# Substitutions in a minibinder against a STAS/SEC14 domain-containing protein

The binder covers a surface of loops and helices on a STAS/SEC14 domain-containing protein from Flavobacteriaceae, where hydrophobic side chains lie among polar and charged ones. It is a 66-residue minibinder with three helices.

Target sequence: MPAKEVQLTFGKISIHDNFLVAKFNEGVLFNLENNRQLLNLANETFNGGNFGYISNRENSYAVDPMVYRESASITNLKAIAVVCNNDLTKRNAVEVERKFYKNDSSFKVFDNLEEAITWVKQMI

Starting binder: DEEDAKILRAPIKKIEEALKKKDKDSQYLFEYAQYLYFLYSLVKDEKLKKKYDEANKKVKEYKASQ

Predicted structure:
Amino acid sequence: MPAKEVQLTFGKISIHDNFLVAKFNEGVLFNLENNRQLLNLANETFNGGNFGYISNRENSYAVDPMVYRESASITNLKAIAVVCNNDLTKRNAVEVERKFYKNDSSFKVFDNLEEAITWVKQMI
Amino acid sequence: DEEDAKILRAPIKKIEEALKKKDKDSQYLFEYAQYLYFLYSLVKDEKLKKKYDEANKKVKEYKASQ
Repeated sequence: MPAKEVQLTFGKISIHDNFLVAKFNEGVLFNLENNRQLLNLANETFNGGNFGYISNRENSYAVDPMVYRESASITNLKAIAVVCNNDLTKRNAVEVERKFYKNDSSFKVFDNLEEAITWVKQMI
Repeated sequence: DEEDAKILRAPIKKIEEALKKKDKDSQYLFEYAQYLYFLYSLVKDEKLKKKYDEANKKVKEYKASQ
């Protein structure tokens, strides 16, 4: 269970010992400014320690692929997991985001949150 | 750059095919508009801007109906 939740203007972030779980609001266009707010939260929370990030895509929203170009430069971000149990078209869109990240082995798509958490903990 | 543009063109084509074959889905339309916007930002092709304007209009109409 998460120990703390933080409400941001674009979504709710659940803070765990060394990873974040994000559930963004319906209809959000998640952009570079939004991502920088998340990165600031992570820096404040983990004090530069290694951490993971889980995008729980229960709501319909879109992510600017350039977010992943910026995130790829964050050396203590060790894993990005995307939880998406929707149809093939949605999972194919996530494949585009993975290609922008460039670190294929540290970006993975899962059908459920438990599998994503297990994997992220192994990557940290 | 050209690699980024190539990466964006693939999902645009797949979403266009999905939209032709399936009921309207706000997520597909939203992602379509987003990818068109990002591709236009890289390539500056007016055909892309027209597609973006049309897709974005439909997104706004869908949101207004919710």

At the start, binder helix 1 lies against target V96, K99 and F100, helix 2 runs along target Y61 to P65, and helix 3 reaches target G27. All structures, and all verdicts on whether binding rises, falls or holds steady, are computed rather than measured. Each binder mutant is made from and compared with the baseline, the best design so far.

## I7->F

Problem: Could I7->F weaken the interaction with the target?

Solution: Yes, it is predicted to weaken it. I7, in helix 1, rests against target K99 and F100, whereas the mutant cannot be placed reliably on the target. The ring may be too bulky for this spot, and I7 stays.

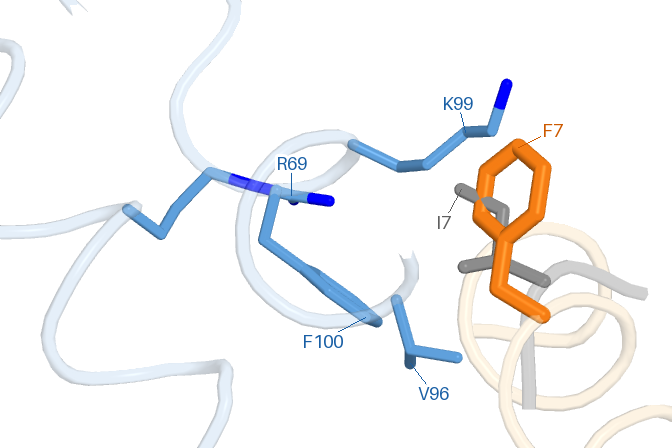
I7->F near target R69, V96, K99 and F100, with the old side chain gray, the new one orange and target residues blue. These views use one predicted model apiece and draw its polar contacts as dashes; the text counts only contacts that most of the models share.

## P11->A

Problem: Is P11->A an upgrade?

Solution: Yes, a predicted upgrade. P11 sits against target V96, which alanine only grazes, but binder I7 now reaches V96 and binder Y62 meets target E26. Proline interrupts helical hydrogen bonding, so alanine may let helix 1 settle better. A11 enters the baseline.

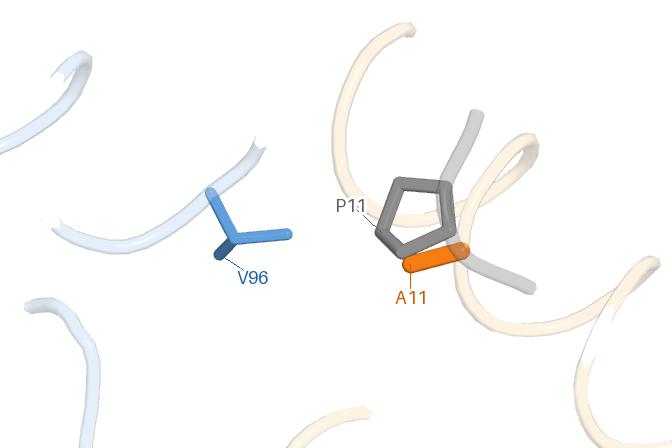
P11->A beside target V96.

## F30->Y

Problem: Does F30->Y reduce how well the binder holds onto the target?

Solution: No, the modelled hold is unaffected. Either ring, in helix 2, covers target G27, S60 and Y61. Tyrosine adds packing and a hydrogen bond with target E26, while binder Y62 loses those same contacts. Among other shifts, this trade may explain the tie. The binder keeps F30.

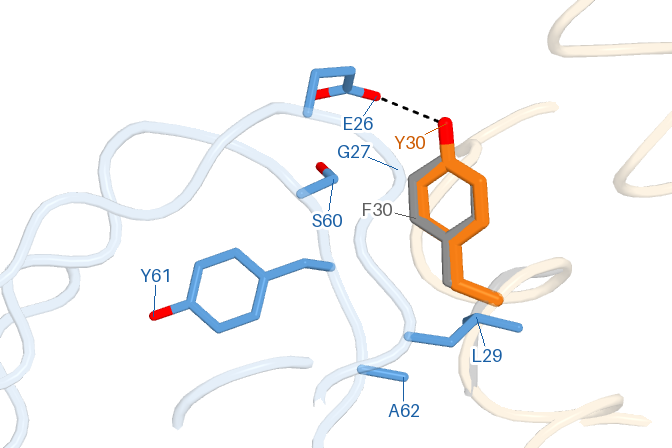
F30->Y with target E26, G27, S60 and Y61.

## D25->S

Problem: Does D25->S bring about stronger binding than that of the baseline?

Solution: No; computed binding matches the baseline. D25, in a binder loop, only brushes target S60 and L88, and serine brushes L88 alone. Its charge seems to matter little, and D25 remains.

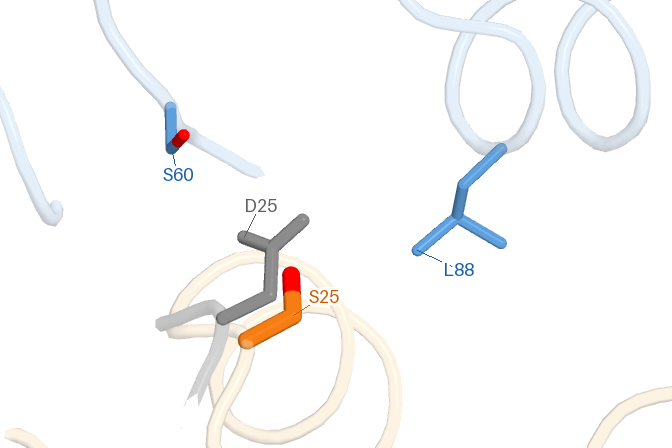
D25->S near target S60 and L88.

## Q27->H

Problem: Would the Q27->H mutant bind more weakly than the baseline, or more strongly?

Solution: More weakly, by prediction. Q27, in helix 2, lies against target S60 and L88 and hydrogen-bonds to the backbone of target Y61. Histidine keeps only the L88 contact, and binder Y62 loses its packing with target E26. The stiffer ring probably cannot reach the backbone as the flexible amide does, so Q27 stays.

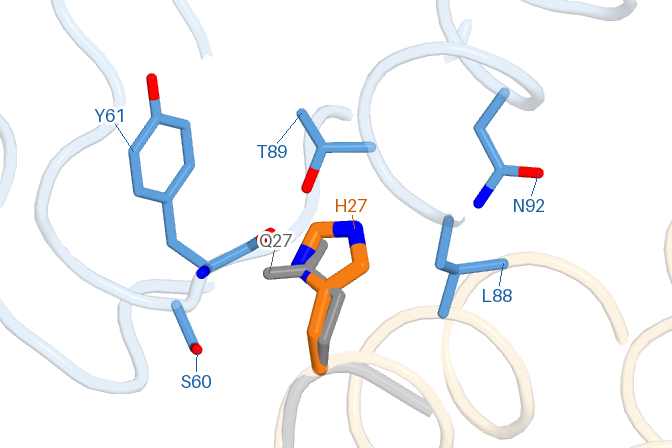
Q27->H among target S60, Y61 and L88.

## F30->A

Problem: Could F30->A weaken the interaction?

Solution: Yes, weaker binding is expected. Alanine removes the ring that covers target G27, S60 and Y61, and no dependable bound arrangement emerges. A methyl group is probably too small to span these two target loops. The baseline is unchanged.

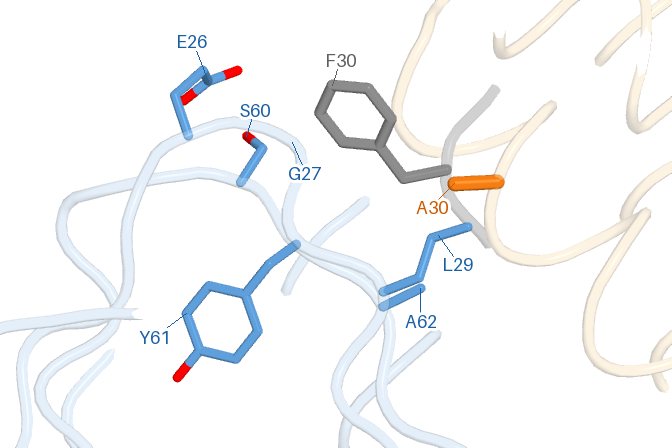
F30->A facing target G27, S60 and Y61.

## L8->F

Problem: Is L8->F an upgrade?

Solution: No, the prediction is more of a sidegrade. L8, in helix 1, touches target F100, and phenylalanine adds target P65. Elsewhere, binder Q27 trades target L88 for T89 and K90, binder I7 leaves target V96, and binder K14 loses its salt bridge to target E95. Gains and losses appear to cancel, and L8 is retained.

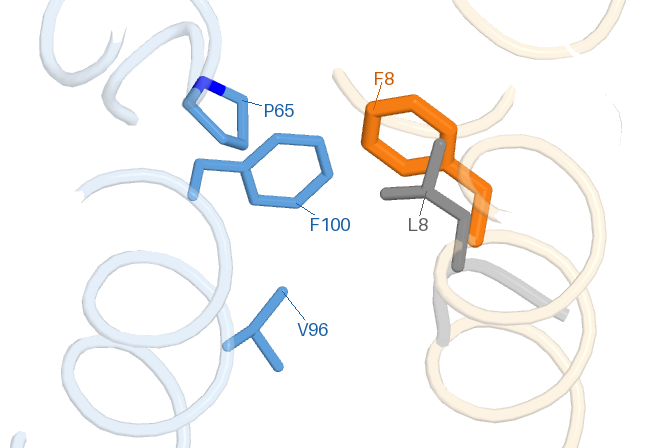
L8->F with target P65, V96 and F100.

## Y35->E

Problem: Does Y35->E loosen the binder's hold on the target?

Solution: Yes, the predicted hold is reduced. Y35, in helix 2, nestles against target P65 and V96, while the glutamate mutant has no trustworthy placement. A charged carboxylate is probably a poor replacement for a ring beside these nonpolar residues. Y35 stays.

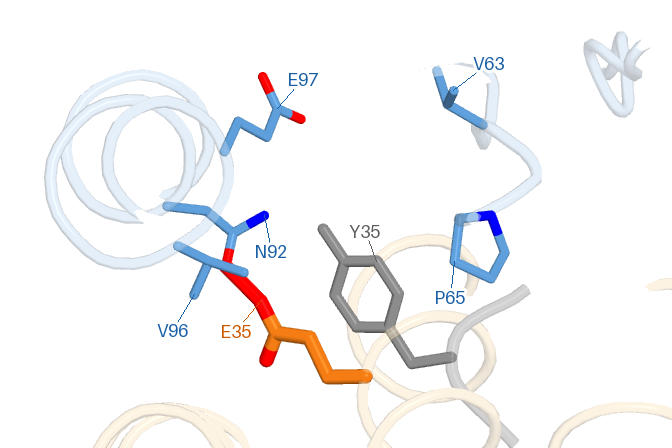
Y35->E near target P65, V96 and E97.

## F30->Q

Problem: Does F30->Q bring about stronger binding?

Solution: No, modelled binding weakens. Phenylalanine lies over target G27, S60 and Y61, but with glutamine the binder's position becomes uncertain. Since tyrosine is tolerated and alanine and glutamine are not, this site appears to favor an aromatic ring. The substitution is dropped.

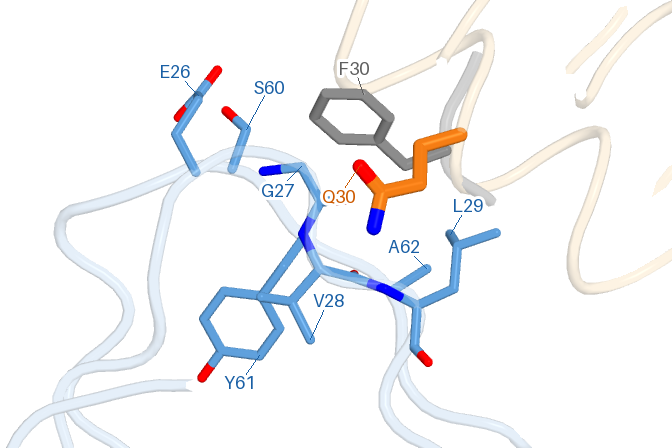
F30->Q, laid onto the earlier design's pose, with target G27, S60 and Y61.

## D1->N

Problem: Would the D1->N mutant bind more weakly than the baseline, or more strongly?

Solution: More strongly, the calculation suggests. D1, at the binder's amino terminus, makes no lasting target contact, and asparagine only skims target R69. These contacts do not explain the gain. N1 joins A11 in the baseline.

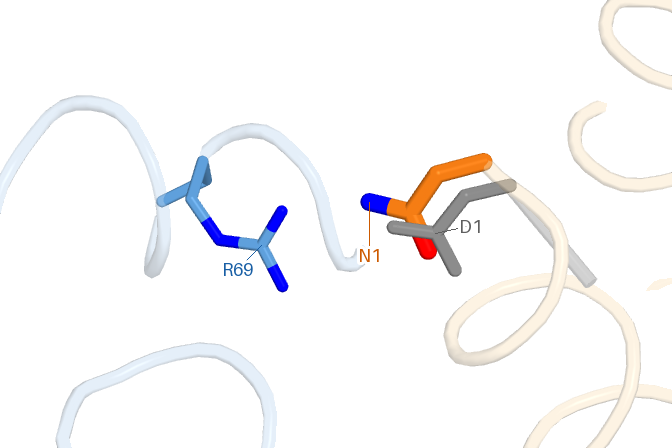
D1->N beside target R69.

## F38->T

Problem: Could F38->T weaken the interaction with the target?

Solution: Unlikely; it is predicted to strengthen it greatly. F38, in helix 2, presses against target P65, M66 and F100. Threonine keeps the P65 contact and forms a hydrogen bond to target D64, although binder Q34 loses its hydrogen bonds to the backbone of target F30 and A62.

A small hydroxyl-bearing side chain plausibly suits the neighboring carboxylate, and removing the ring may also ease crowding. This mutant cannot separate the two effects. T38 is carried forward with N1 and A11.

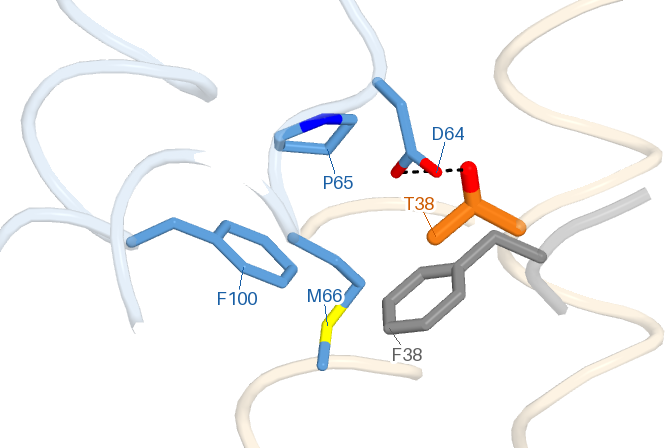
F38->T among target D64, P65, M66 and F100.

## E2->K

Problem: Is E2->K an upgrade?

Solution: No, it is computed to be a sidegrade. Neither side chain, at the start of helix 1, keeps in contact with the target, which may be why reversing the charge matters little. E2 remains.

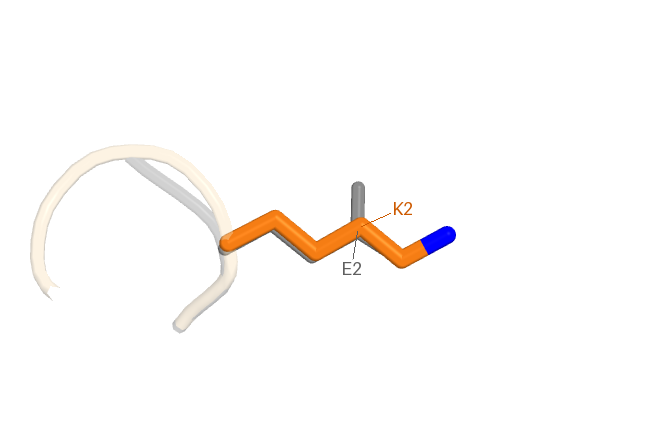
E2->K, with no target residue close enough to be drawn.

## L8->S

Problem: Does L8->S reduce how well the binder holds on?

Solution: Yes, the expected hold is reduced. Leucine leans on target F100, which serine scarcely reaches, and binder E31 loses its packing with target A62. Together with the tolerated phenylalanine, this suggests that position 8 needs hydrophobic bulk. L8 stays.

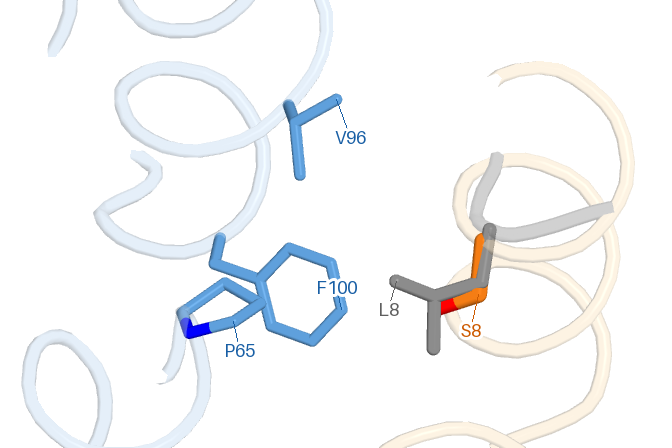
L8->S near target P65, V96 and F100.

## S26->T

Problem: Does S26->T bring about stronger binding than that of the baseline?

Solution: No; predicted binding is about the same. Both side chains, early in helix 2, make only glancing contact with target E26 and S60, so the added methyl group seems to find little to do. S26 is retained.

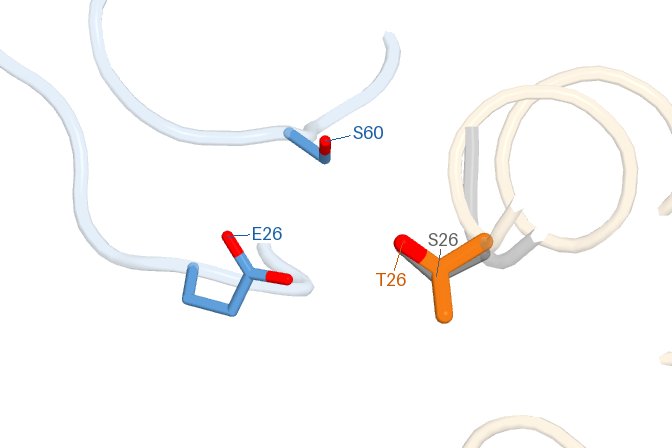
S26->T beside target E26 and S60.

## N56->M

Problem: Would the N56->M mutant bind more weakly or more strongly?

Solution: Probably neither; the two are modelled as roughly equal. N56, in helix 3, hardly meets target L29, while methionine settles against it. This added hydrophobic contact is apparently too minor to matter, and N56 stays.

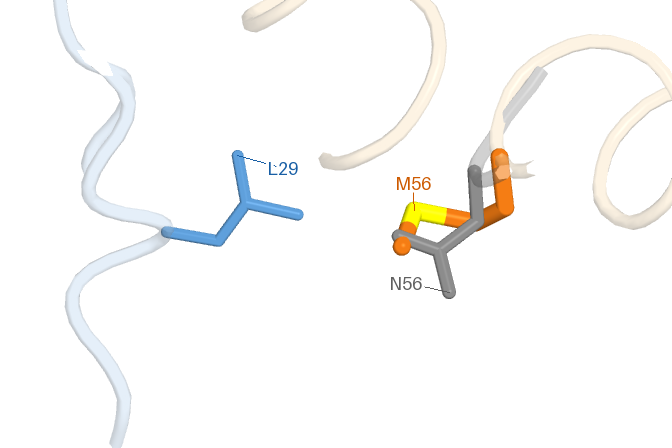
N56->M next to target L29.

## E31->Q

Problem: Could E31->Q weaken the interaction?

Solution: Unlikely; it is expected to stay similar. E31, in helix 2, touches target A62 and N92 and hydrogen-bonds to the latter. Glutamine gives up A62 but preserves both interactions with N92, suggesting that the negative charge is dispensable. The baseline keeps E31.

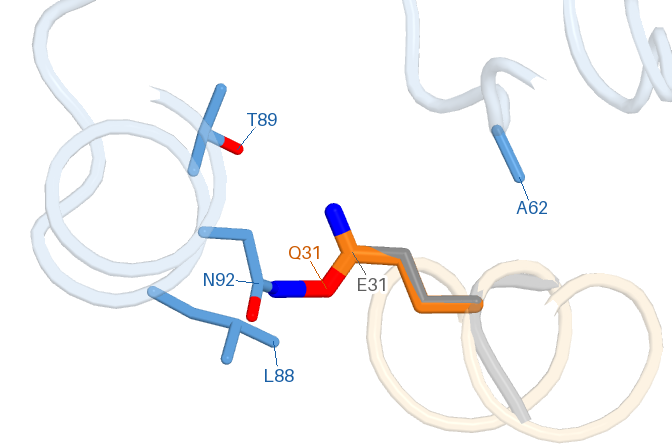
E31->Q with target A62, L88, T89 and N92.

## I7->L

Problem: Is I7->L an upgrade?

Solution: No, more of a sidegrade in predicted binding. I7 contacts target V96, K99 and F100, and leucine retains the last two, while binder K14 loses its salt bridge to target E95. Given the setback with phenylalanine, a medium-sized aliphatic side chain seems to fit here. I7 stays.

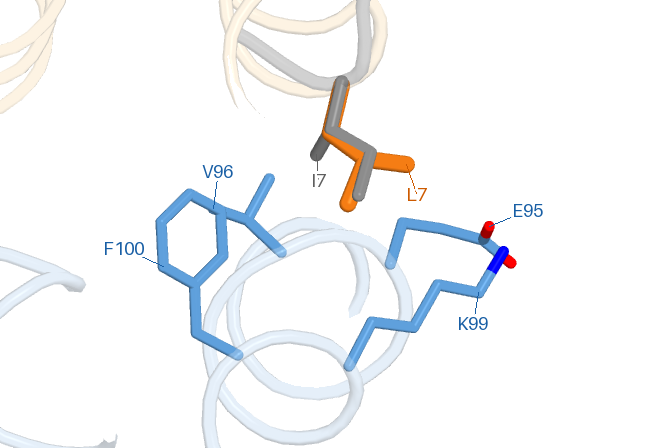
I7->L among target E95, V96, K99 and F100.

## The resulting design

The best design overall is D1->N + P11->A + F38->T. It is predicted to bind far better than the starting binder, and its interface is modelled with confidence.

Final binder: NEEDAKILRAAIKKIEEALKKKDKDSQYLFEYAQYLYTLYSLVKDEKLKKKYDEANKKVKEYKASQ

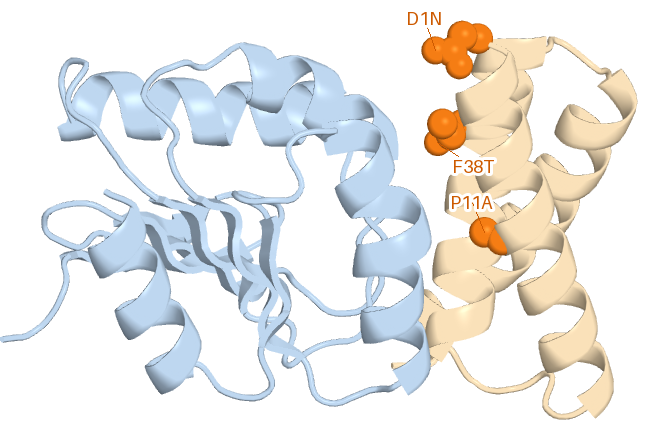
The whole final complex, with the target pale blue, the binder pale orange and the side chains of D1->N + P11->A + F38->T as orange spheres.

## What this target wants from a binder

The predictions favor an interface built mainly on helix 2. Binder position 30 needs an aromatic ring over target G27, S60 and Y61, and binder Y35 supplies another against target P65 and V96. Around these rings, polar side chains are favored: glutamine at 27 for the backbone of target Y61, glutamate or glutamine at 31 for target N92, and threonine at 38 for target D64. That threonine brings the largest predicted gain.

On helix 1, the predictions favor isoleucine or leucine at 7 and a large hydrophobic residue at 8, both against target F100, with alanine over proline at 11. Binder D4 and K14 form modelled salt bridges to target R69 and E95, though no mutant tests either position. Asparagine is preferred to aspartate at position 1 for reasons the contacts leave unclear.

The changes to avoid, by these predictions, are phenylalanine at binder position 7, serine at 8, histidine at 27, alanine or glutamine at 30, and glutamate at 35. The substitutions tried at the peripheral positions 2, 25, 26 and 56 make little computed difference.